Designing a minibinder against an acyl-CoA dehydrogenase

The starting design is a helical minibinder of 67 residues that lies across several helices of its target, an acyl-CoA dehydrogenase from the Terrabacteria group. All structures and outcomes described here are computed predictions, not measurements.

Target sequence, possibly a single domain of the enzyme: MSEERRLLVETAHQVFGRPGVDAWREVDKAGLADLGTDADLADVAAVIRVSAYEGTDIDFAERVMPELGDPQRRGALMRAIQIVGALERVRDLTVAYAAERRQFGQPLNRFQAVQQMLAELAGEVALAATAVETAVADPLSAKLVASAKVAAGGAAGRGATIAHQVHGAIGFTHEHQLHRWTTKLWAWRDEFGTESAWAEALGDLVARAGADRLWEVVTGE

Starting binder sequence: MKSIFKSLFDIAKDKNDLAVFAINLQIIAKHFPDEEVKKIAKELLKELKKTGGNYEKFKKFFKKIFK

In the binder's first helix, Ile4 and Leu8 rest against target Leu127. The second helix sets Val20 against target Val150, Ala199 and Leu202, Ile23 against target Lys143, Leu202 and Val218, and Ile27 against target Thr130, Thr134 and Leu144. Binder Phe32 follows in a loop, and in the third helix Leu48 and Lys49 lean on target Trp215. Each trial mutates the incumbent, meaning the best binder so far.

Trial 1. Leucine 8 to phenylalanine and isoleucine 23 to leucine together have a negative predicted effect. The variant cannot be placed on the target with confidence, so its contacts are unknown. Both mutations keep a hydrophobic side chain, which suggests that shape matters near target Leu127, near Leu202 and Val218, or at both sites. The starting design remains the incumbent.

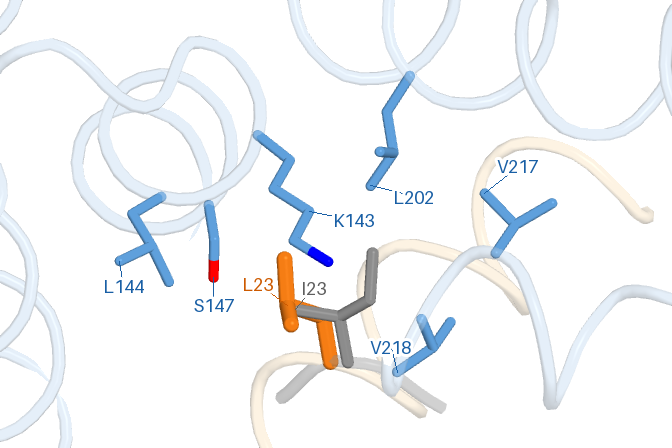
Isoleucine 23 to leucine, with the old side chain in gray, the new one in orange, and target residues including Lys143, Leu202 and Val218 in blue. The close-ups each come from a single predicted structure, whose polar contacts are dashed; the text counts only contacts that most of the models share.

Trial 2. For isoleucine 4 to aspartate, the predicted effect is strongly negative. Ile4 covers target Gly123 and Leu127, whereas the aspartate variant has no reliable binding mode. The likely cost is a charge forced onto a nonpolar patch, close to the target's acidic Glu120 and Glu124. The mutation is dropped.

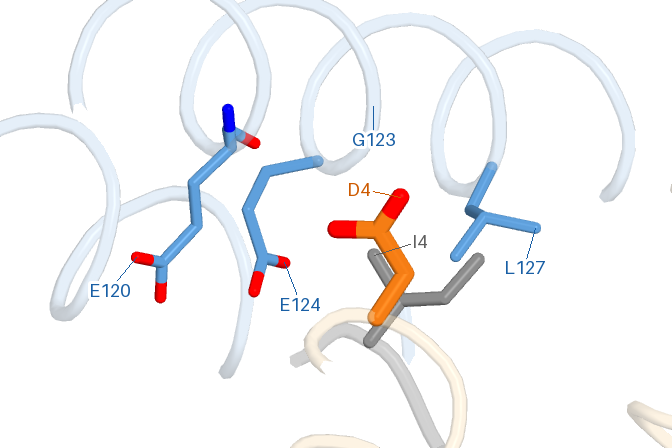
Isoleucine 4 to aspartate, beside target Glu120, Gly123, Glu124 and Leu127.

Trial 3. Serine 7 to threonine, isoleucine 11 to threonine, glutamine 26 to asparagine and leucine 45 to arginine are combined, and the predicted effect is negative. In the incumbent, Ile11 meets target Val150 and Gln26 meets target Val218, while Ser7 and Leu45 only graze the surface. The variant's placement is uncertain. Shorter or more polar side chains may weaken the packing, but no single mutation can be blamed, and none is kept.

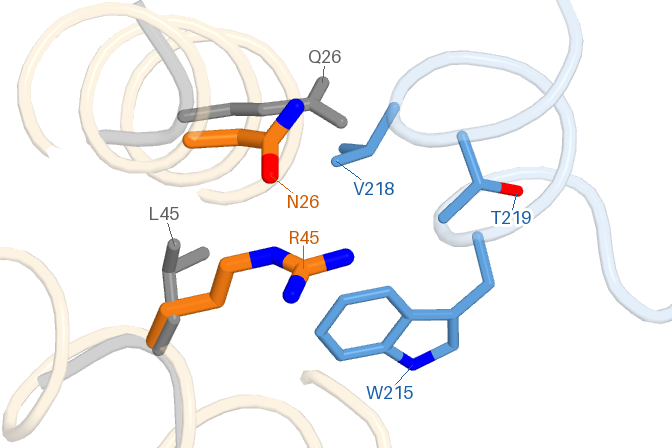
Leucine 45 to arginine and glutamine 26 to asparagine, overlaid on the earlier design's pose near target Trp215, Val218 and Thr219.

Trial 4. Isoleucine 4 to tyrosine, isoleucine 23 to alanine, leucine 48 to alanine and lysine 49 to tryptophan give a strongly negative predicted effect. The alanines cut back side chains that lay against target Leu202, Val218 and Trp215, while the aromatic rings add bulk where the binder met Gly123 and Trp215. Gaps and crowding are both plausible, and there is no trustworthy complex to tell them apart. The incumbent stands.

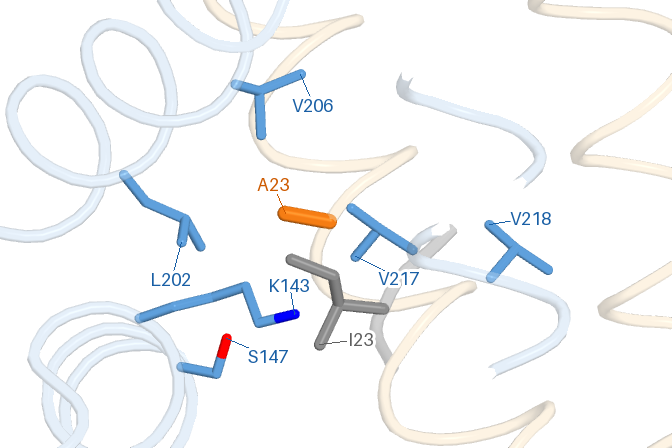
Isoleucine 23 to alanine, with target Lys143, Leu202, Val206 and Val218.

Trial 5. With histidine 31 to asparagine, the predicted effect is positive. The histidine only brushes target Thr130 and Thr134, but the asparagine forms a hydrogen bond to Thr134. A compact amide seems well matched to this hydroxyl, enough to outweigh the loss of packing between binder Val20 and target Val150. The Asn31 variant becomes the incumbent.

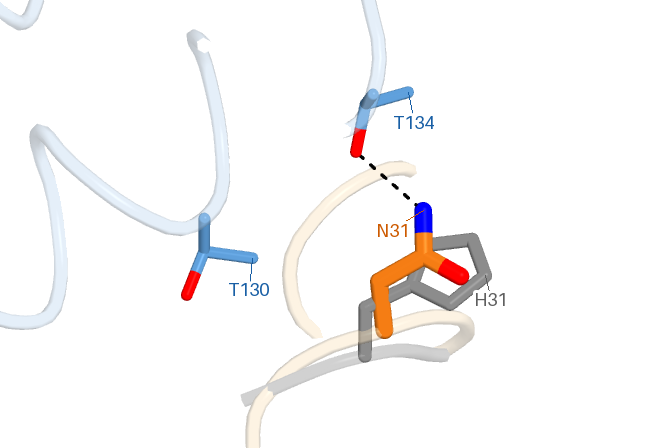
Histidine 31 to asparagine, next to target Thr130 and Thr134.

Trial 6. Lysine 15 to glutamate with alanine 22 to glycine is predicted to be about neutral. Lys15 skims target Ser196 and the glutamate finds no lasting partner, while position 22 stays at the fringe of target Val218. Elsewhere, binder Asn16 and Val20 gain packing, and binder Asn24 loses a hydrogen bond to target Ser147. These shifts may offset one another. Neither mutation is carried forward.

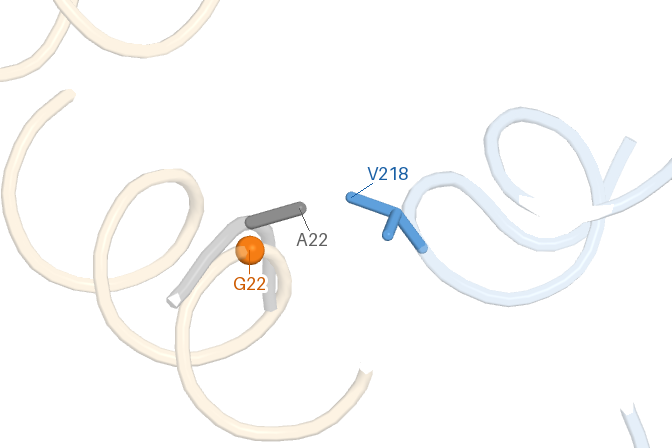
Alanine 22 to glycine, near target Val218.

Trial 7. The predicted effect of asparagine 31 to glutamine plus leucine 48 to glutamate is strongly negative. No dependable arrangement of the two chains emerges. The longer amide may miss the hydrogen bond to target Thr134, and glutamate brings a charge to the hydrophobic area around target Trp215. Either could contribute, and both are discarded.

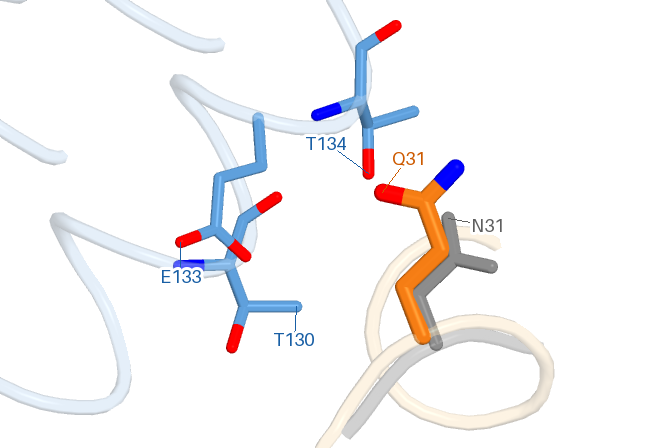
Asparagine 31 to glutamine, superimposed on the earlier design's pose by target Thr130, Glu133 and Thr134.

Trial 8. Phenylalanine 32 to tryptophan has a large negative predicted effect. The phenyl ring lies on target Ala126 and Thr130, and with tryptophan the binder no longer docks convincingly. Since both residues are aromatic, the size or shape of the indole is the probable problem against this helix surface. Phe32 stays.

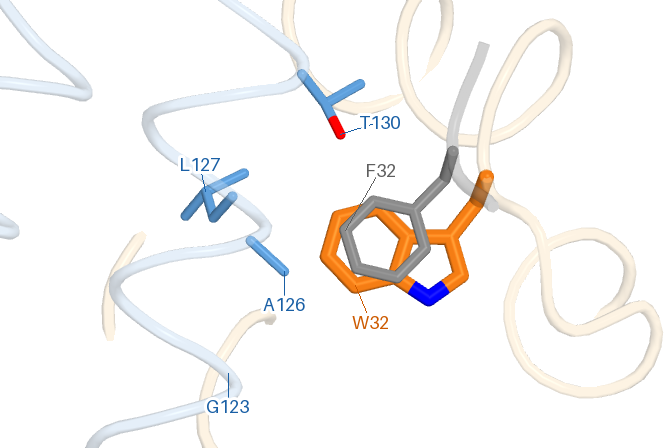
Phenylalanine 32 to tryptophan, with target Gly123, Ala126, Leu127 and Thr130.

Trial 9. This trial joins serine 7 to threonine, valine 20 to leucine, alanine 22 to methionine and asparagine 31 to threonine, with a strongly negative predicted effect. In the incumbent, Ser7 rests on target Arg158, Val20 sits against target Ala199 and Leu202, and Asn31 bonds to target Thr134. The new contacts cannot be established. Extra bulk on the second helix may hold the chains apart, and replacing Asn31 may cost its hydrogen bond. The incumbent is unchanged.

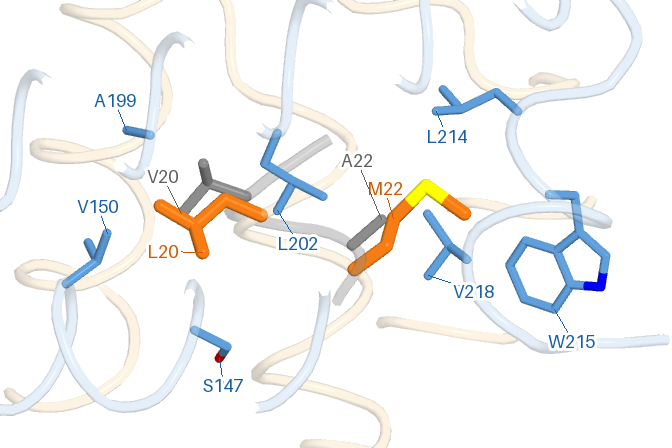
Valine 20 to leucine and alanine 22 to methionine, among target Val150, Ala199, Leu202, Leu214 and Val218.

Trial 10. Valine 20 to alanine has a large positive predicted effect. Alanine touches the same target residues as valine, Ala199 and Leu202, and binder Asn24 loses its hydrogen bond to target Ser147, so the contacts alone do not explain the gain. One inference is that space is tight and a methyl group lets the helix settle more comfortably, which would also fit the leucine variant of trial 9. Ala20 joins the incumbent.

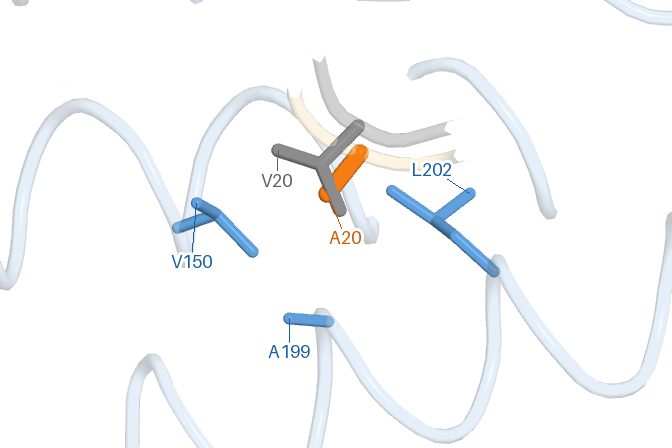
Valine 20 to alanine, facing target Val150, Ala199 and Leu202.

Trial 11. For lysine 15 to tyrosine, isoleucine 27 to leucine, asparagine 31 to serine and phenylalanine 32 to leucine, the predicted effect is strongly negative. Lys15 is marginal in the incumbent, but Ile27, Asn31 and Phe32 together cover the target helix from Ala126 to Thr134. Reshaping them all at once may spoil that fit, although the variant's position is too uncertain to show how. The set is rejected.

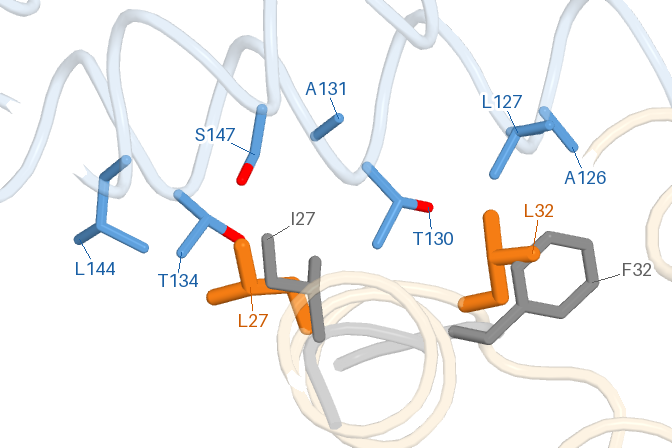
Isoleucine 27 to leucine and phenylalanine 32 to leucine, overlaid on the earlier design's pose with target Ala126, Thr130, Thr134 and Leu144.

Trial 12. Methionine 1 to leucine is paired with alanine 19 to glutamate, and the predicted effect is strongly negative. Met1 lies on target Gly123, and Ala19 tucks against target Leu202 and Val206. The variant has no well-defined place on the target. A larger, charged residue among those hydrophobic side chains is a reasonable suspect, though it is not tested alone. Neither mutation is retained.

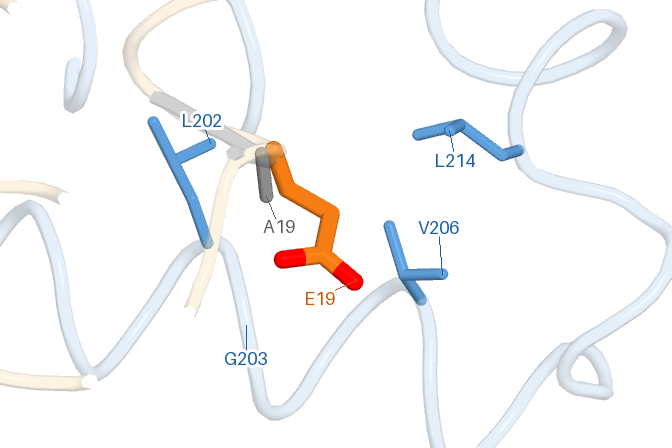
Alanine 19 to glutamate, beside target Leu202, Gly203, Val206 and Leu214.

Trial 13. Isoleucine 11 to aspartate gives a negative predicted effect. The isoleucine makes only glancing contact with target Val150 and Ala199, and the aspartate forms a salt bridge with target Arg158. However, binder Ile4, Ala20 and Phe32 lose packing on target Glu124, Leu202 and Leu127, respectively. The ion pair apparently fails to repay these losses, so Ile11 stays.

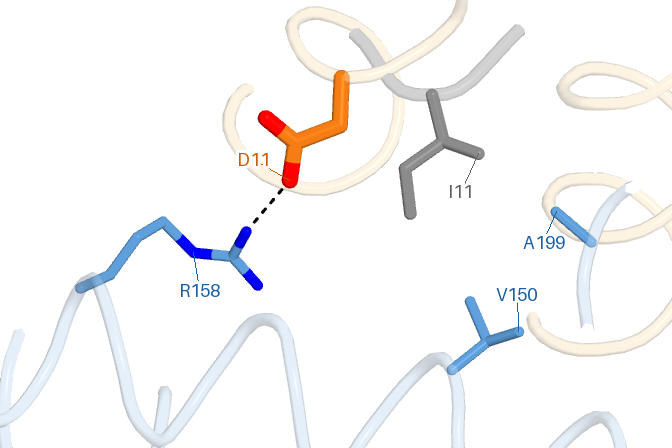
Isoleucine 11 to aspartate, with target Val150, Arg158 and Ala199.

Trial 14. The predicted effect of serine 7 to asparagine with isoleucine 23 to phenylalanine is positive. Ser7 hydrogen bonds to target Glu124 and Arg158, whereas Asn7 bonds to Glu120 and Glu124 and still rests on Arg158. Phe23 keeps the isoleucine's partners and also reaches target Val206 and Val217, suggesting that the ring fills this hydrophobic site more fully. Binder Asn24 also gains a hydrogen bond to the backbone of target Ser147. The two mutations cannot be credited separately, and both enter the incumbent.

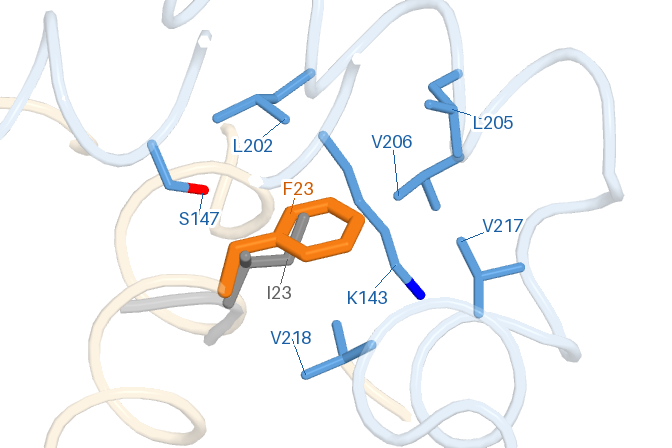
Isoleucine 23 to phenylalanine, among target Lys143, Leu202, Val206, Val217 and Val218.

Trial 15. Aspartate 17 to glutamate, asparagine 31 to glutamine, leucine 48 to phenylalanine and lysine 49 to arginine have a negative predicted effect overall. Position 17 stays peripheral, and positions 48 and 49 keep their respective contacts with target Leu214 and Trp215. Gln31 merely grazes target Thr134, without the asparagine's hydrogen bond. That loss is a plausible cause, consistent with trial 5, but it is not isolated here. The incumbent holds.

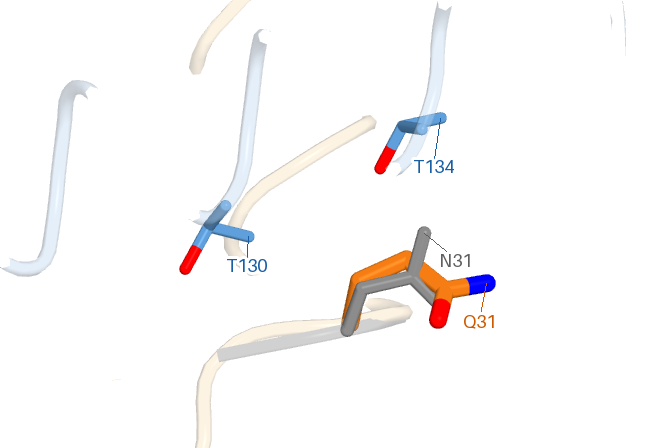
Asparagine 31 to glutamine, next to target Thr130 and Thr134.

Trial 16. With leucine 8 to methionine, lysine 15 to phenylalanine, leucine 48 to isoleucine and glycine 52 to lysine, the predicted effect is positive. Met8 reaches target Leu127, where Leu8 no longer had a steady contact. Phe15 trades a salt bridge with target Glu200 for packing on Gly203, Val206 and Ala211. Ile48 meets target Trp215 as well as Leu214, and Lys52 lightly touches target Ala211 and Asp212. Broader hydrophobic coverage may explain the gain, even though binder Ala19 loses its packing and Asn7 its bond to target Glu124. All four mutations are carried forward as a group.

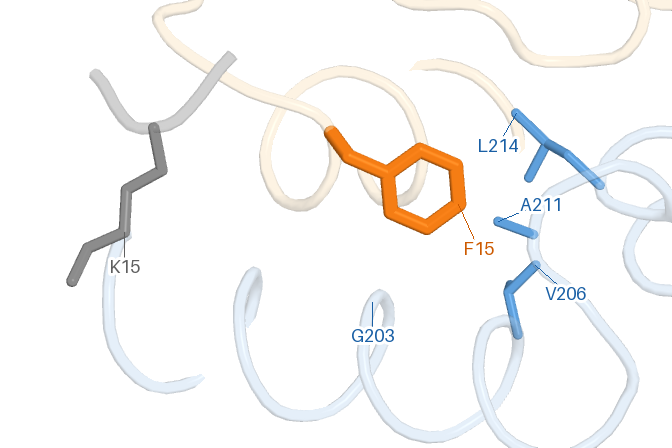
Lysine 15 to phenylalanine, with the old binder superimposed on the new pose near target Gly203, Val206, Ala211 and Leu214.

Trial 17. For lysine 52 to methionine, the predicted effect is strongly negative. Both side chains only skim target Ala211 and Asp212, so the local contacts explain little. Farther away, packing rearranges: binder Met8 leaves target Leu127 as Ile4 and Phe32 move onto it, and binder Asn7 and Phe15 lose target Arg158 and Ala211. The lysine may offer a longer-range attraction to Asp212, but that is conjecture. Lys52 is kept.

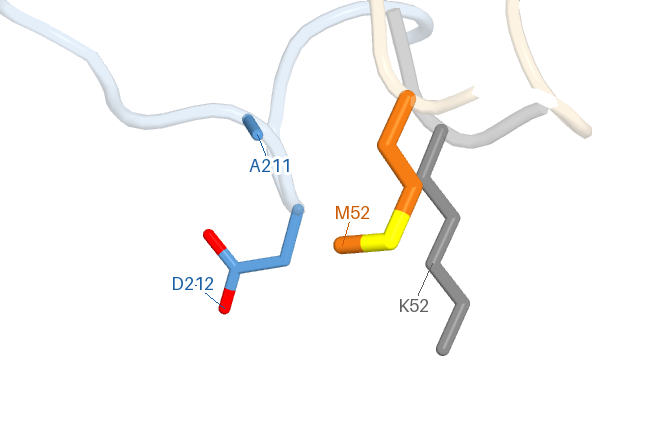
Lysine 52 to methionine, near target Ala211 and Asp212.

The best design overall comes from trial 16, and its predicted improvement over the start is large. It carries the new residues Asn7, Met8, Phe15, Ala20, Phe23, Asn31, Ile48 and Lys52.

Final binder sequence: MKSIFKNMFDIAKDFNDLAAFAFNLQIIAKNFPDEEVKKIAKELLKEIKKTKGNYEKFKKFFKKIFK

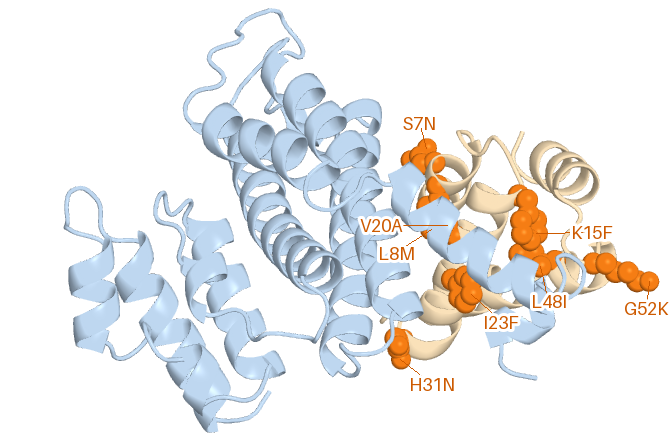
The whole final complex, with the target in pale blue, the binder in pale orange and the side chains that differ from the start as orange spheres.

Against this target, the predictions favor a closely fitted, mostly hydrophobic face centered on the binder's second helix. Single mutations give the clearest preferences: a small alanine at binder position 20 by target Ala199, asparagine at 31 to hydrogen bond with target Thr134, nonpolar isoleucines at 4 and 11, phenylalanine at 32 over target Ala126 and Thr130, and lysine rather than methionine at 52.

Combined mutations lend less direct support to phenylalanines at binder positions 15 and 23 around target Val206, asparagine at 7 by target Arg158, methionine at 8 on target Leu127, and isoleucine at 48 on target Leu214 and Trp215. The modelled interface also retains the binder's original Ile27 against target Leu144, Asn24 bonded to the backbone of target Ser147, and Lys49 on target Trp215.

The predictions disfavor aspartate at binder position 4 or 11, even when it gains a salt bridge, and possibly glutamate at 19 or 48. They also argue against extra bulk at 20 or 32 and against replacing Asn31, even with a similar polar residue.